Mutations in a minibinder against an aldehyde-activating protein

The target is an aldehyde-activating protein from a Rhodospirillaceae bacterium. Its binding site is formed largely by loops, with contributions from helices and strands, and mixes aromatic, glycine and charged residues.

Target sequence: MWRRLGWRAACACGSIRYALKAKPLIVHACHCTDCQRLTGGPFVINAWIEKAKVELLSSNPASFKFDTGGRDNSVHFCPQCGTYVWTEYMPGFCFVRACTLDEQNALIPDVHIFARSKQPWLDLPGDIPVHEVYYDRDKVWPDDSLARFAAVTASMK

Starting binder, 73 residues: GKFDPAAFDKAVAELLRRGLTPRKAADRKRFMEILRKVAAENGADFAVMLRAVERHPDGFDMNLSMTANNLRQ

Predicted starting complex, target first:
Amino acid sequence: MWRRLGWRAACACGSIRYALKAKPLIVHACHCTDCQRLTGGPFVINAWIEKAKVELLSSNPASFKFDTGGRDNSVHFCPQCGTYVWTEYMPGFCFVRACTLDEQNALIPDVHIFARSKQPWLDLPGDIPVHEVYYDRDKVWPDDSLARFAAVTASMK
Amino acid sequence: GKFDPAAFDKAVAELLRRGLTPRKAADRKRFMEILRKVAAENGADFAVMLRAVERHPDGFDMNLSMTANNLRQ
Repeated sequence: MWRRLGWRAACACGSIRYALKAKPLIVHACHCTDCQRLTGGPFVINAWIEKAKVELLSSNPASFKFDTGGRDNSVHFCPQCGTYVWTEYMPGFCFVRACTLDEQNALIPDVHIFARSKQPWLDLPGDIPVHEVYYDRDKVWPDDSLARFAAVTASMK
Repeated sequence: GKFDPAAFDKAVAELLRRGLTPRKAADRKRFMEILRKVAAENGADFAVMLRAVERHPDGFDMNLSMTANNLRQ
């Protein structure tokens, strides 16, 4: 049974607040160069979740469109403190910055992606799968996540 | 030129049909030659795709990977 309170999150100043109403479909540690440049950090932890499962508890964040290699990625952020909170890349989904959760270590990455771009000084634990670029979703995602993904994509028709 | 998502997706699907998967960066010149041809064949703006690949190679490979996964469903 999933927790009733959900996972609450906020930007650094607290003005943008939200909650995840379900477990993420999958959690990525993304080492890509765009993630590094946008945040100034060595990687980001993105929780892939249905947009409908992100409950806004405050005013809306601001957003801008970032060219993600030939597609727009809507980056949502707090206009007061600059914290990035989530991105919208695929219709019907959010990629939530996992470290904006109140419990900042609550979401452990399921996989590392774009490890070809990983900072060379990072040493990755051997118990989390590492992909140089990306993966085959059918081989990596649990069955319940695949079903939830299919339900969202079917409803967008 | 303007980004056209539908033409981009068709070009990406054609790259995947030619056996080009999310890429190691070992042969960028050959990849760009294929990209130009595929873009023209599918009505995609090559200059837009070229800028995306040159500025955001990981982002472009994410787009390829997502399209490949979506086509398998």

The binder meets this site mainly through its fourth helix. All structures and outcomes are computed, and none has been confirmed by experiment. Each variant is compared with the parent, the best design so far, and its mutations carry forward only if it becomes the new parent. Mutated residues belong to the binder, and their contact partners to the target.

The first variant changes Phe8 to Leu and Phe60 to Gln. The original rings rest against target Gly70 and Gly69, respectively. Should both mutations be adopted, the target is predicted to be held much more weakly. No reliable binding pose emerges. Glycine leaves backbone exposed, and flat rings may cover it better than these replacements do.

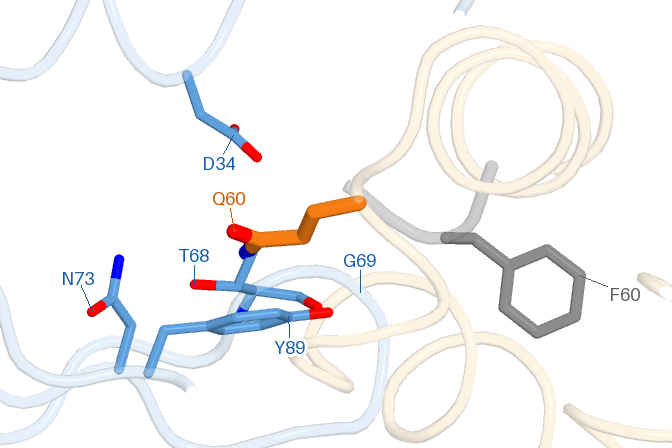
Phe60 to Gln, overlaid on the parent's pose near Thr68, Gly69 and Tyr89, with the old side chain gray, the new one orange and target residues blue. Each close-up shows one of several predicted models, with close polar atoms joined by dashes; the description keeps to bonds found in a majority of the models.

Ala25 to Trp is paired with Asp58 to Leu. Ala25 has no stable contact. Asp58 forms a salt bridge with Arg116, hydrogen-bonds to Ser117 and the Thr33 backbone, and lies against Cys32 and Phe114. The model suggests that the pair leaves affinity far lower than before. The pose is uncertain, plausibly because leucine can make none of those polar bonds.

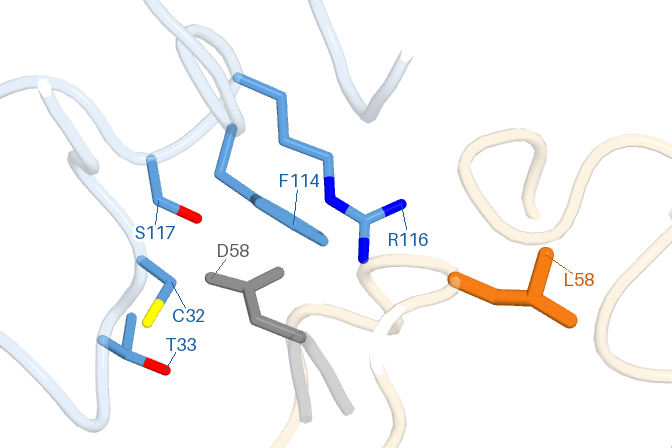
Asp58 to Leu, overlaid on the parent's pose beside Thr33, Arg116 and Ser117.

Arg23 to Tyr and Met62 to Trp affect a loop residue that grazes Arg116 and Val133 and a helix residue set against Tyr89, Phe114 and Tyr134. The binder bearing them is predicted to underperform the parent by a wide margin. Its placement is unresolved; a rigid indole may not fit where methionine bends among aromatic rings.

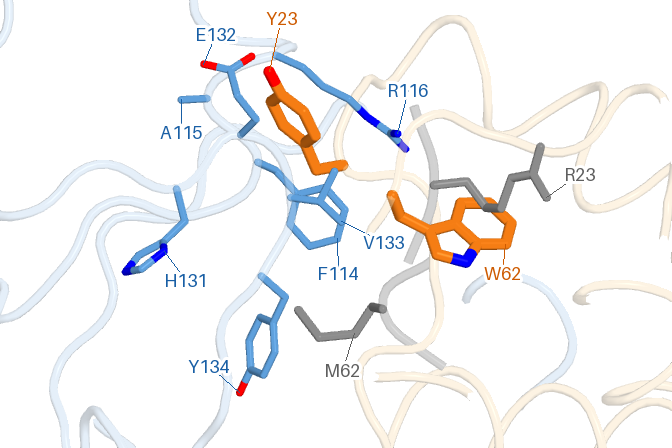
Arg23 to Tyr and Met62 to Trp, overlaid on the parent's pose near Phe114, Arg116 and Tyr134.

Met66 to Tyr accompanies Thr67 to Tyr. Met66 sits among Trp48, Tyr89, Met90 and Tyr134, while Thr67 only brushes Arg71. The predicted outcome is a loss of affinity. The model cannot place this variant reliably, and the hydrophobic pocket may suit a flexible chain better than a hydroxyl-bearing ring.

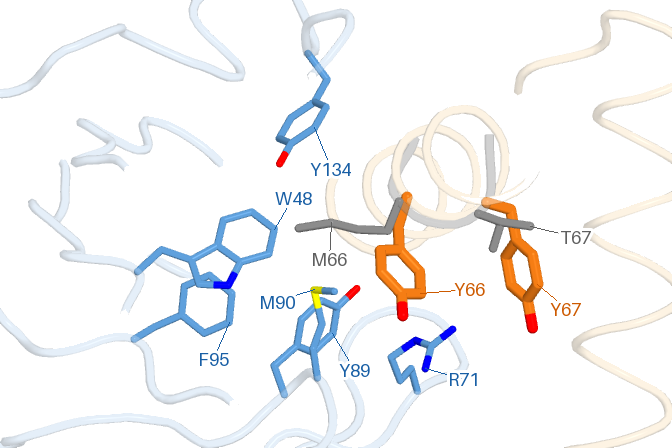
Met66 to Tyr and Thr67 to Tyr, with Trp48, Arg71, Tyr89 and Met90.

Phe3 to Lys replaces a ring lying on Gly70, and Asp58 to Ile replaces the partner of Arg116 and Ser117. With these mutations, the target is expected to be held far more weakly. No dependable pose results. Isoleucine, like leucine, would put hydrocarbon against hydrogen-bond donors, though Lys3 may also contribute.

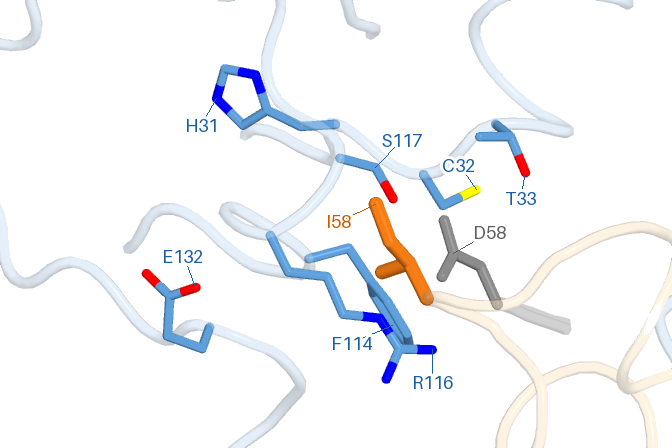
Asp58 to Ile, overlaid on the parent's pose among Cys32, Thr33, Arg116 and Ser117.

Asp58 to Ser, Phe60 to Leu and Asn63 to Ser are made together. Asp58 bridges to Arg116 and Phe60 covers Gly69. Asn63 contacts Arg71 and hydrogen-bonds to Tyr89 and the backbone of Thr68 and Gly69. Modelling suggests that affinity ends up much lower, with no settled pose. The serines are probably too short to preserve both polar networks.

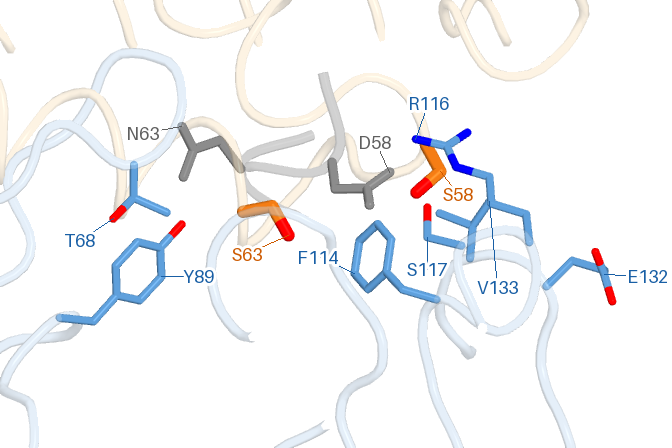
Asp58 to Ser and Asn63 to Ser, overlaid on the parent's pose near Thr68, Tyr89 and Arg116.

Asp58 to Val is combined with Asn70 to Lys, altering the residues bonded to Arg116 and Arg137, respectively. This binder falls far short of the parent in the prediction and has no well-defined position. Valine cannot form the salt bridge, and lysine may be repelled by Arg137.

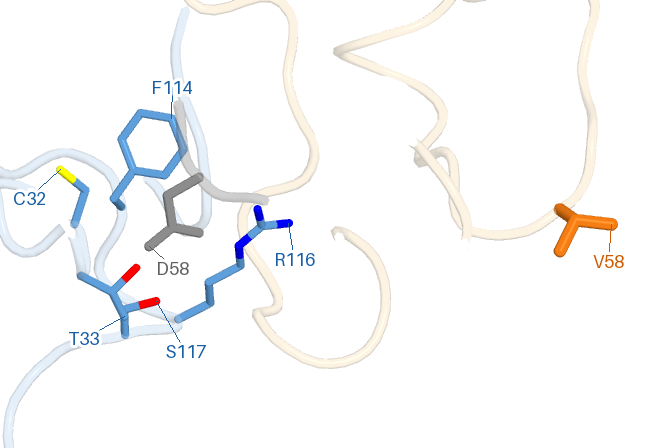
Asp58 to Val, overlaid on the parent's pose beside Thr33, Phe114 and Arg116.

Lys37 to Glu comes with Asn63 to His. Lys37 has no lasting contact, whereas Asn63 bonds to Tyr89 and the Thr68–Gly69 backbone. The computed outcome is a gain of affinity, and this variant becomes the parent. His63 keeps the Tyr89 bond and Arg71 contact but gives up the backbone bonds, and Glu37 stays clear of the target. Elsewhere, binder Arg23 reaches Val133, Met66 reaches Phe95, and His56 exchanges Gly69 for Thr68. A slight reseating may explain the gain, but neither mutation can be credited alone.

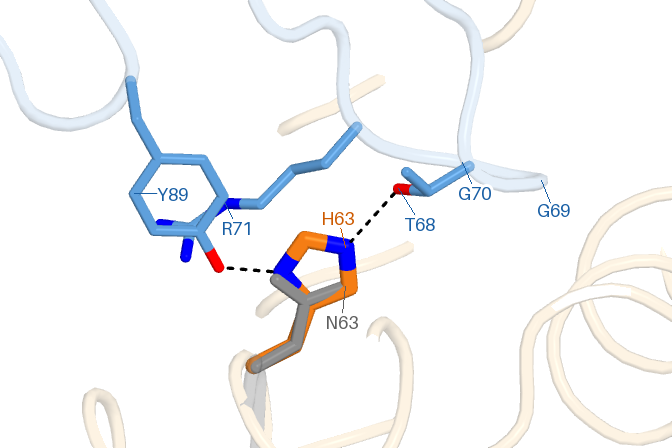
Asn63 to His, with Thr68, Gly69, Arg71 and Tyr89.

Phe8 to Val is joined by Asp58 to Leu. In this parent Phe8 has no steady partner, while Asp58 bonds to Thr33, Arg116 and Ser117. If both are adopted, the predicted hold on the target is much weaker. The pose is again indeterminate. Loss of the carboxylate is the likelier cause, although Phe8 could support the binder's fold.

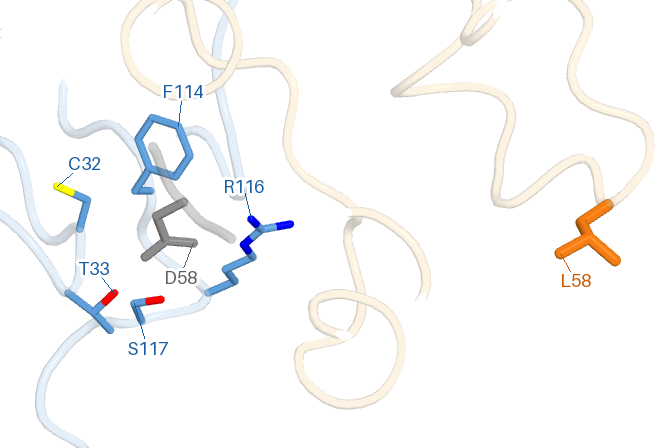
Asp58 to Leu, overlaid on the parent's pose near Cys32, Arg116 and Ser117.

Another variant carries Ala52 to Leu, Asp58 to Phe and Asn69 to Asp. Ala52 skims Gly69, Asp58 pairs with Arg116, and Asn69 hydrogen-bonds to the backbone of Tyr135 and Arg137. The model puts affinity far below its previous level and finds no trustworthy pose. Phenylalanine may crowd a polar niche, and aspartate lacks the amide that can donate to backbone carbonyls.

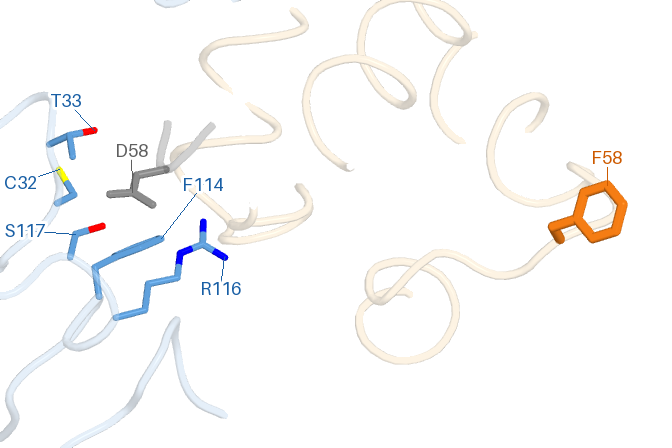
Asp58 to Phe, overlaid on the parent's pose among Thr33, Phe114 and Arg116.

His56 to Lys is tested with Met62 to Thr. His56 hydrogen-bonds to Asp34 and touches Phe66 and Thr68, and Met62 contacts Phe114 and Tyr134. The resulting binder is predicted to perform much worse than the parent, and its pose is unclear. Lysine may not reproduce the ring's fit, while short, branched threonine may not reach Phe114.

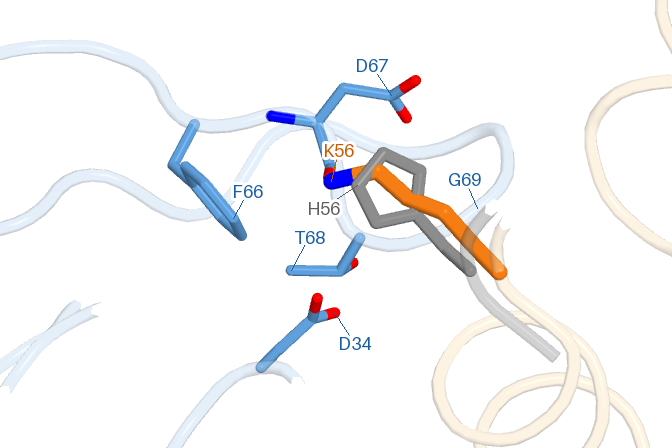
His56 to Lys, with Asp34, Phe66 and Thr68.

Ala52 to Glu and Pro57 to Leu alter residues that lightly touch Gly69 and Arg116, respectively. The predicted result is a large loss of affinity, without a reliable pose. Such faint contacts do not explain it, though proline may help set the start of the fourth helix.

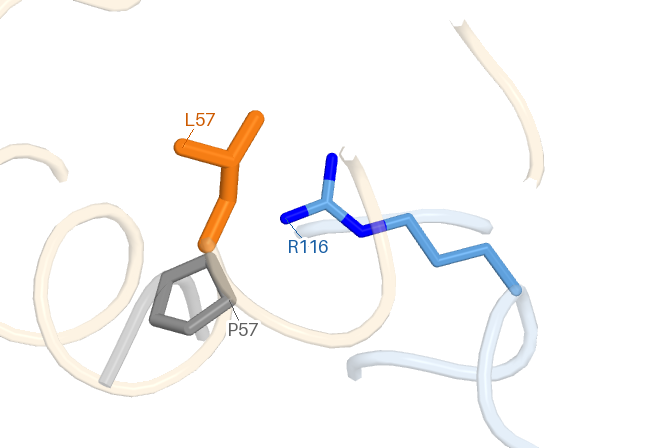
Pro57 to Leu beside Arg116.

Asp58 to Ser returns, now with Ser65 to Thr. Asp58 links Thr33, Arg116 and Ser117, and Ser65 lies against Tyr134. Should the pair be introduced, a far weaker hold on the target is expected. The binder cannot be placed with certainty. Since the threonine change is modest, a hydroxyl is probably a poor substitute for the carboxylate.

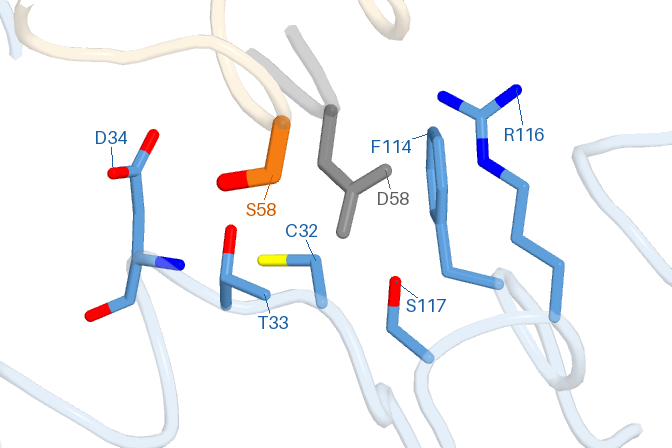
Asp58 to Ser, overlaid on the parent's pose near Thr33, Arg116 and Ser117.

Phe8 to Tyr, Asp58 to Asn and Asp61 to Ala are combined. Phe8 lacks a stable contact, and both aspartates touch Phe114 and form salt bridges with Arg116. The model indicates that affinity is left much lower. Asn58 hydrogen-bonds to Thr33 and Arg116 but not Ser117, Ala61 still touches Phe114, and Tyr8 meets Gly70. Binder His56 shifts from Asp34 toward Asp67 and Gly69, and Arg23 leaves Val133. Both salt bridges disappear while much of the packing survives, suggesting that charge matters here.

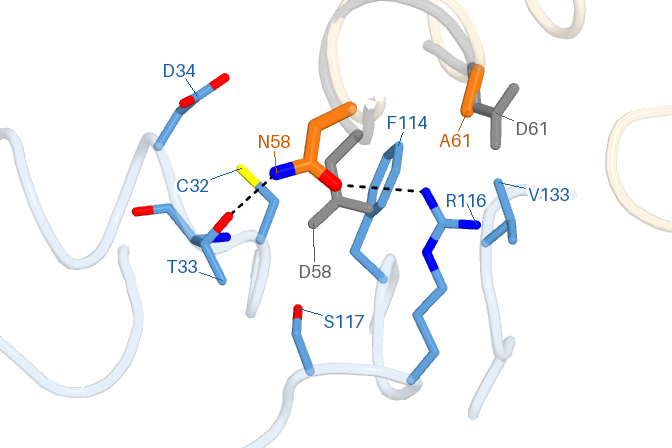
Asp58 to Asn and Asp61 to Ala, with Thr33, Phe114, Arg116 and Ser117.

Pro57 to Glu is paired with Asp61 to Tyr. Pro57 grazes Arg116, and Asp61 forms a salt bridge with it. In the prediction, this binder trails the parent by a large margin and lacks a settled pose. A neighboring glutamate apparently cannot compensate for the lost aspartate, and removing the proline may carry its own cost.

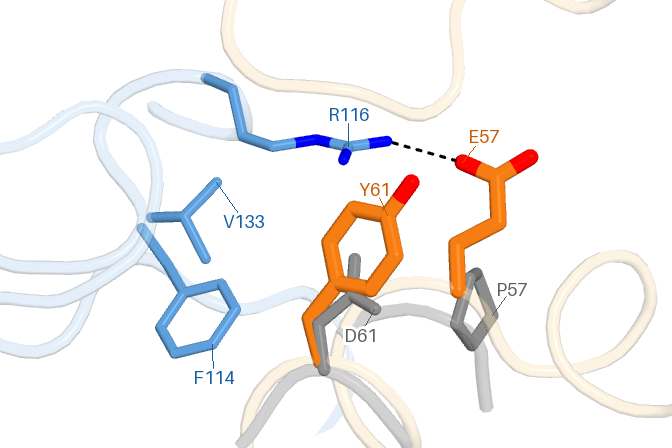
Asp61 to Tyr and Pro57 to Glu, with Phe114, Arg116 and Val133.

Arg23 to Glu, Val53 to Ala and Met62 to Gln are introduced together. Arg23 rests on Val133, Val53 has no steady contact, and Met62 touches Phe114 and Tyr134. The computed outcome is a large gain of affinity, making this the new parent. Glu23 lies along Tyr134, Tyr135 and Asp136 and forms a backbone-to-backbone bond with Tyr134, despite the like charge of Asp136. Gln62 keeps Phe114 and hydrogen-bonds to Arg71, while Ala53 makes no stable contact. Binder His56 gains a bond to the Asp67 backbone; His63 gains one to the Gly69 backbone and touches Gly70.

Unlike tryptophan or threonine, glutamine retains methionine's slender shape, and it adds a polar tip. That may help, but the individual contributions are not separated.

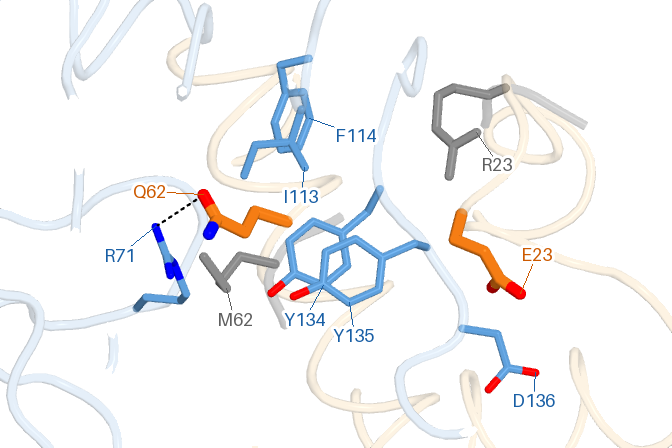
Arg23 to Glu and Met62 to Gln near Arg71, Phe114 and Tyr134, with the earlier binder overlaid on the new pose.

Pro5 to Glu accompanies Ala52 to Val. Pro5 has no consistent partner, and Ala52 now lies against Gly69. With both in place, the target is predicted to be held more tightly, and the variant becomes the parent. Glu5 forms a salt bridge with Arg71, and Val52 keeps the Gly69 contact. Binder His63 also settles against Gly69, while Glu23 loses Tyr134 and its close charge encounter with Asp136. The new bridge is a plausible cause, and compact valine may fit where the longer leucine and glutamate would not.

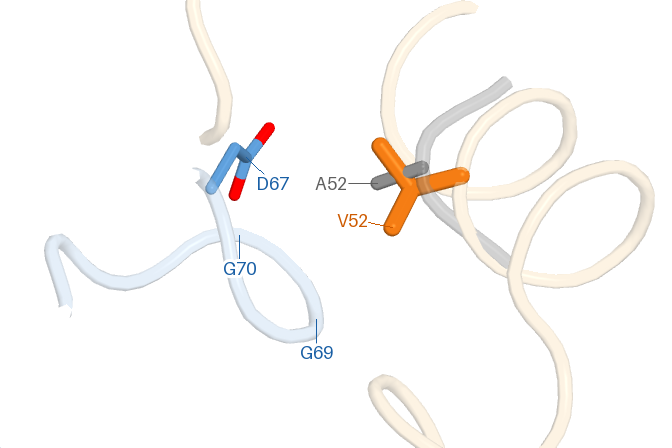
Ala52 to Val, with Asp67, Gly69 and Gly70.

Glu23 to Tyr is combined with Phe60 to Met. Glu23 contacts Tyr135 and Asp136, and Phe60 now only skims Gly69. The model suggests that affinity drops below the parent's. Tyr23 adds contact with Tyr134, and Met60 brushes Thr68 and Gly69, so the contacts do not account for the decline. Negative charge at 23 or a ring at 60 may matter in less direct ways.

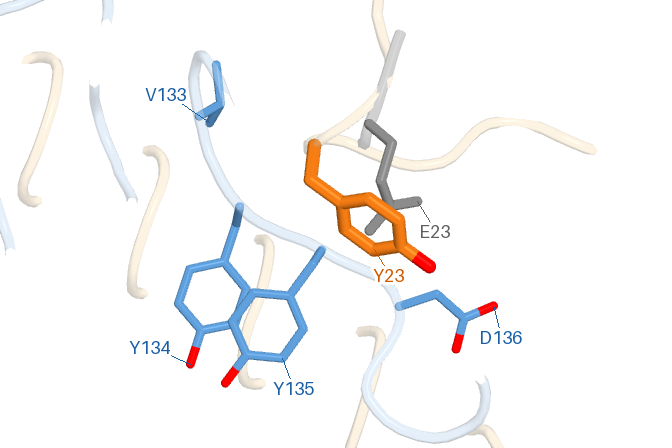
Glu23 to Tyr, with Tyr134, Tyr135 and Asp136.

Gly59 to Asp is made with Asn69 to Gln. Gly59 lies just within reach of Asp34, Thr68 and Gly69. Asn69 bonds to the backbone of Tyr135 and Arg137, and its own backbone bonds to Arg137. The binder bearing both is predicted to fare far worse than the parent. Asp59 hydrogen-bonds to Thr68 and Tyr89 but sits near the like-charged Asp34. Gln69 keeps the bonds to the target backbone but loses the one from its own, and binder His63 loses Gly69. Repulsion and crowding at 59 probably outweigh the added bonds, though Gln69 may share the cost.

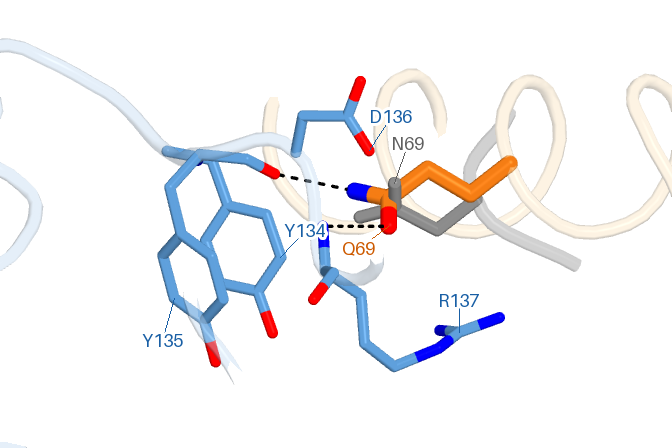
Asn69 to Gln, with Tyr135, Asp136 and Arg137.

The best design overall carries Pro5 to Glu, Arg23 to Glu, Lys37 to Glu, Ala52 to Val, Val53 to Ala, Met62 to Gln and Asn63 to His. It is predicted to bind far better than the starting binder, with a confidently modelled interface.

Final sequence: GKFDEAAFDKAVAELLRRGLTPEKAADRKRFMEILREVAAENGADFAVMLRVAERHPDGFDQHLSMTANNLRQ

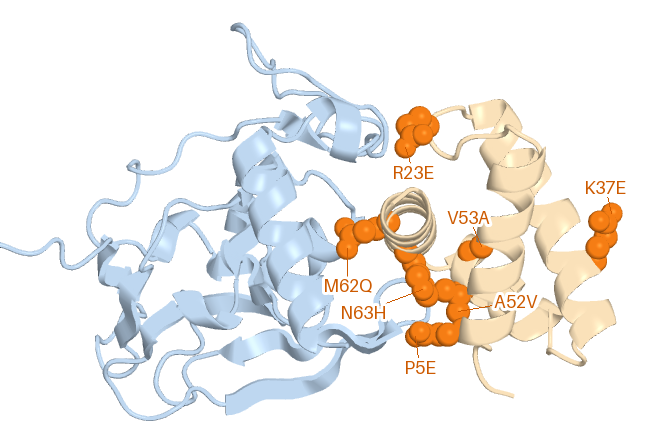
The final complex, with the target pale blue, the binder pale orange and the side chains that differ from the start as orange spheres.

The predictions favor acidic binder residues facing the target's arginines: Asp58 and Asp61 at Arg116, and Glu5 at Arg71. Asp58 is the best supported, since every variant replacing it shows a large predicted loss, although it is never changed alone. Further along the fourth helix, they favor flexible, hydrophobic Met66 among Trp48, Tyr89, Met90, Phe95 and Tyr134. Binder Asn69 and Asn70 supply short amides to the Tyr135–Arg137 stretch, and Arg72 pairs with target Asp136.

The favored binder also has slender Gln62 against Phe114, His63 and compact Val52 against the target's glycine loop, and Glu23 beside Tyr135. On the evidence of these combined mutations, the predictions argue against neutralizing 58 or 61, placing large rings at 62 or 66, putting an acid at 59 near target Asp34, and replacing Pro57 or Phe60.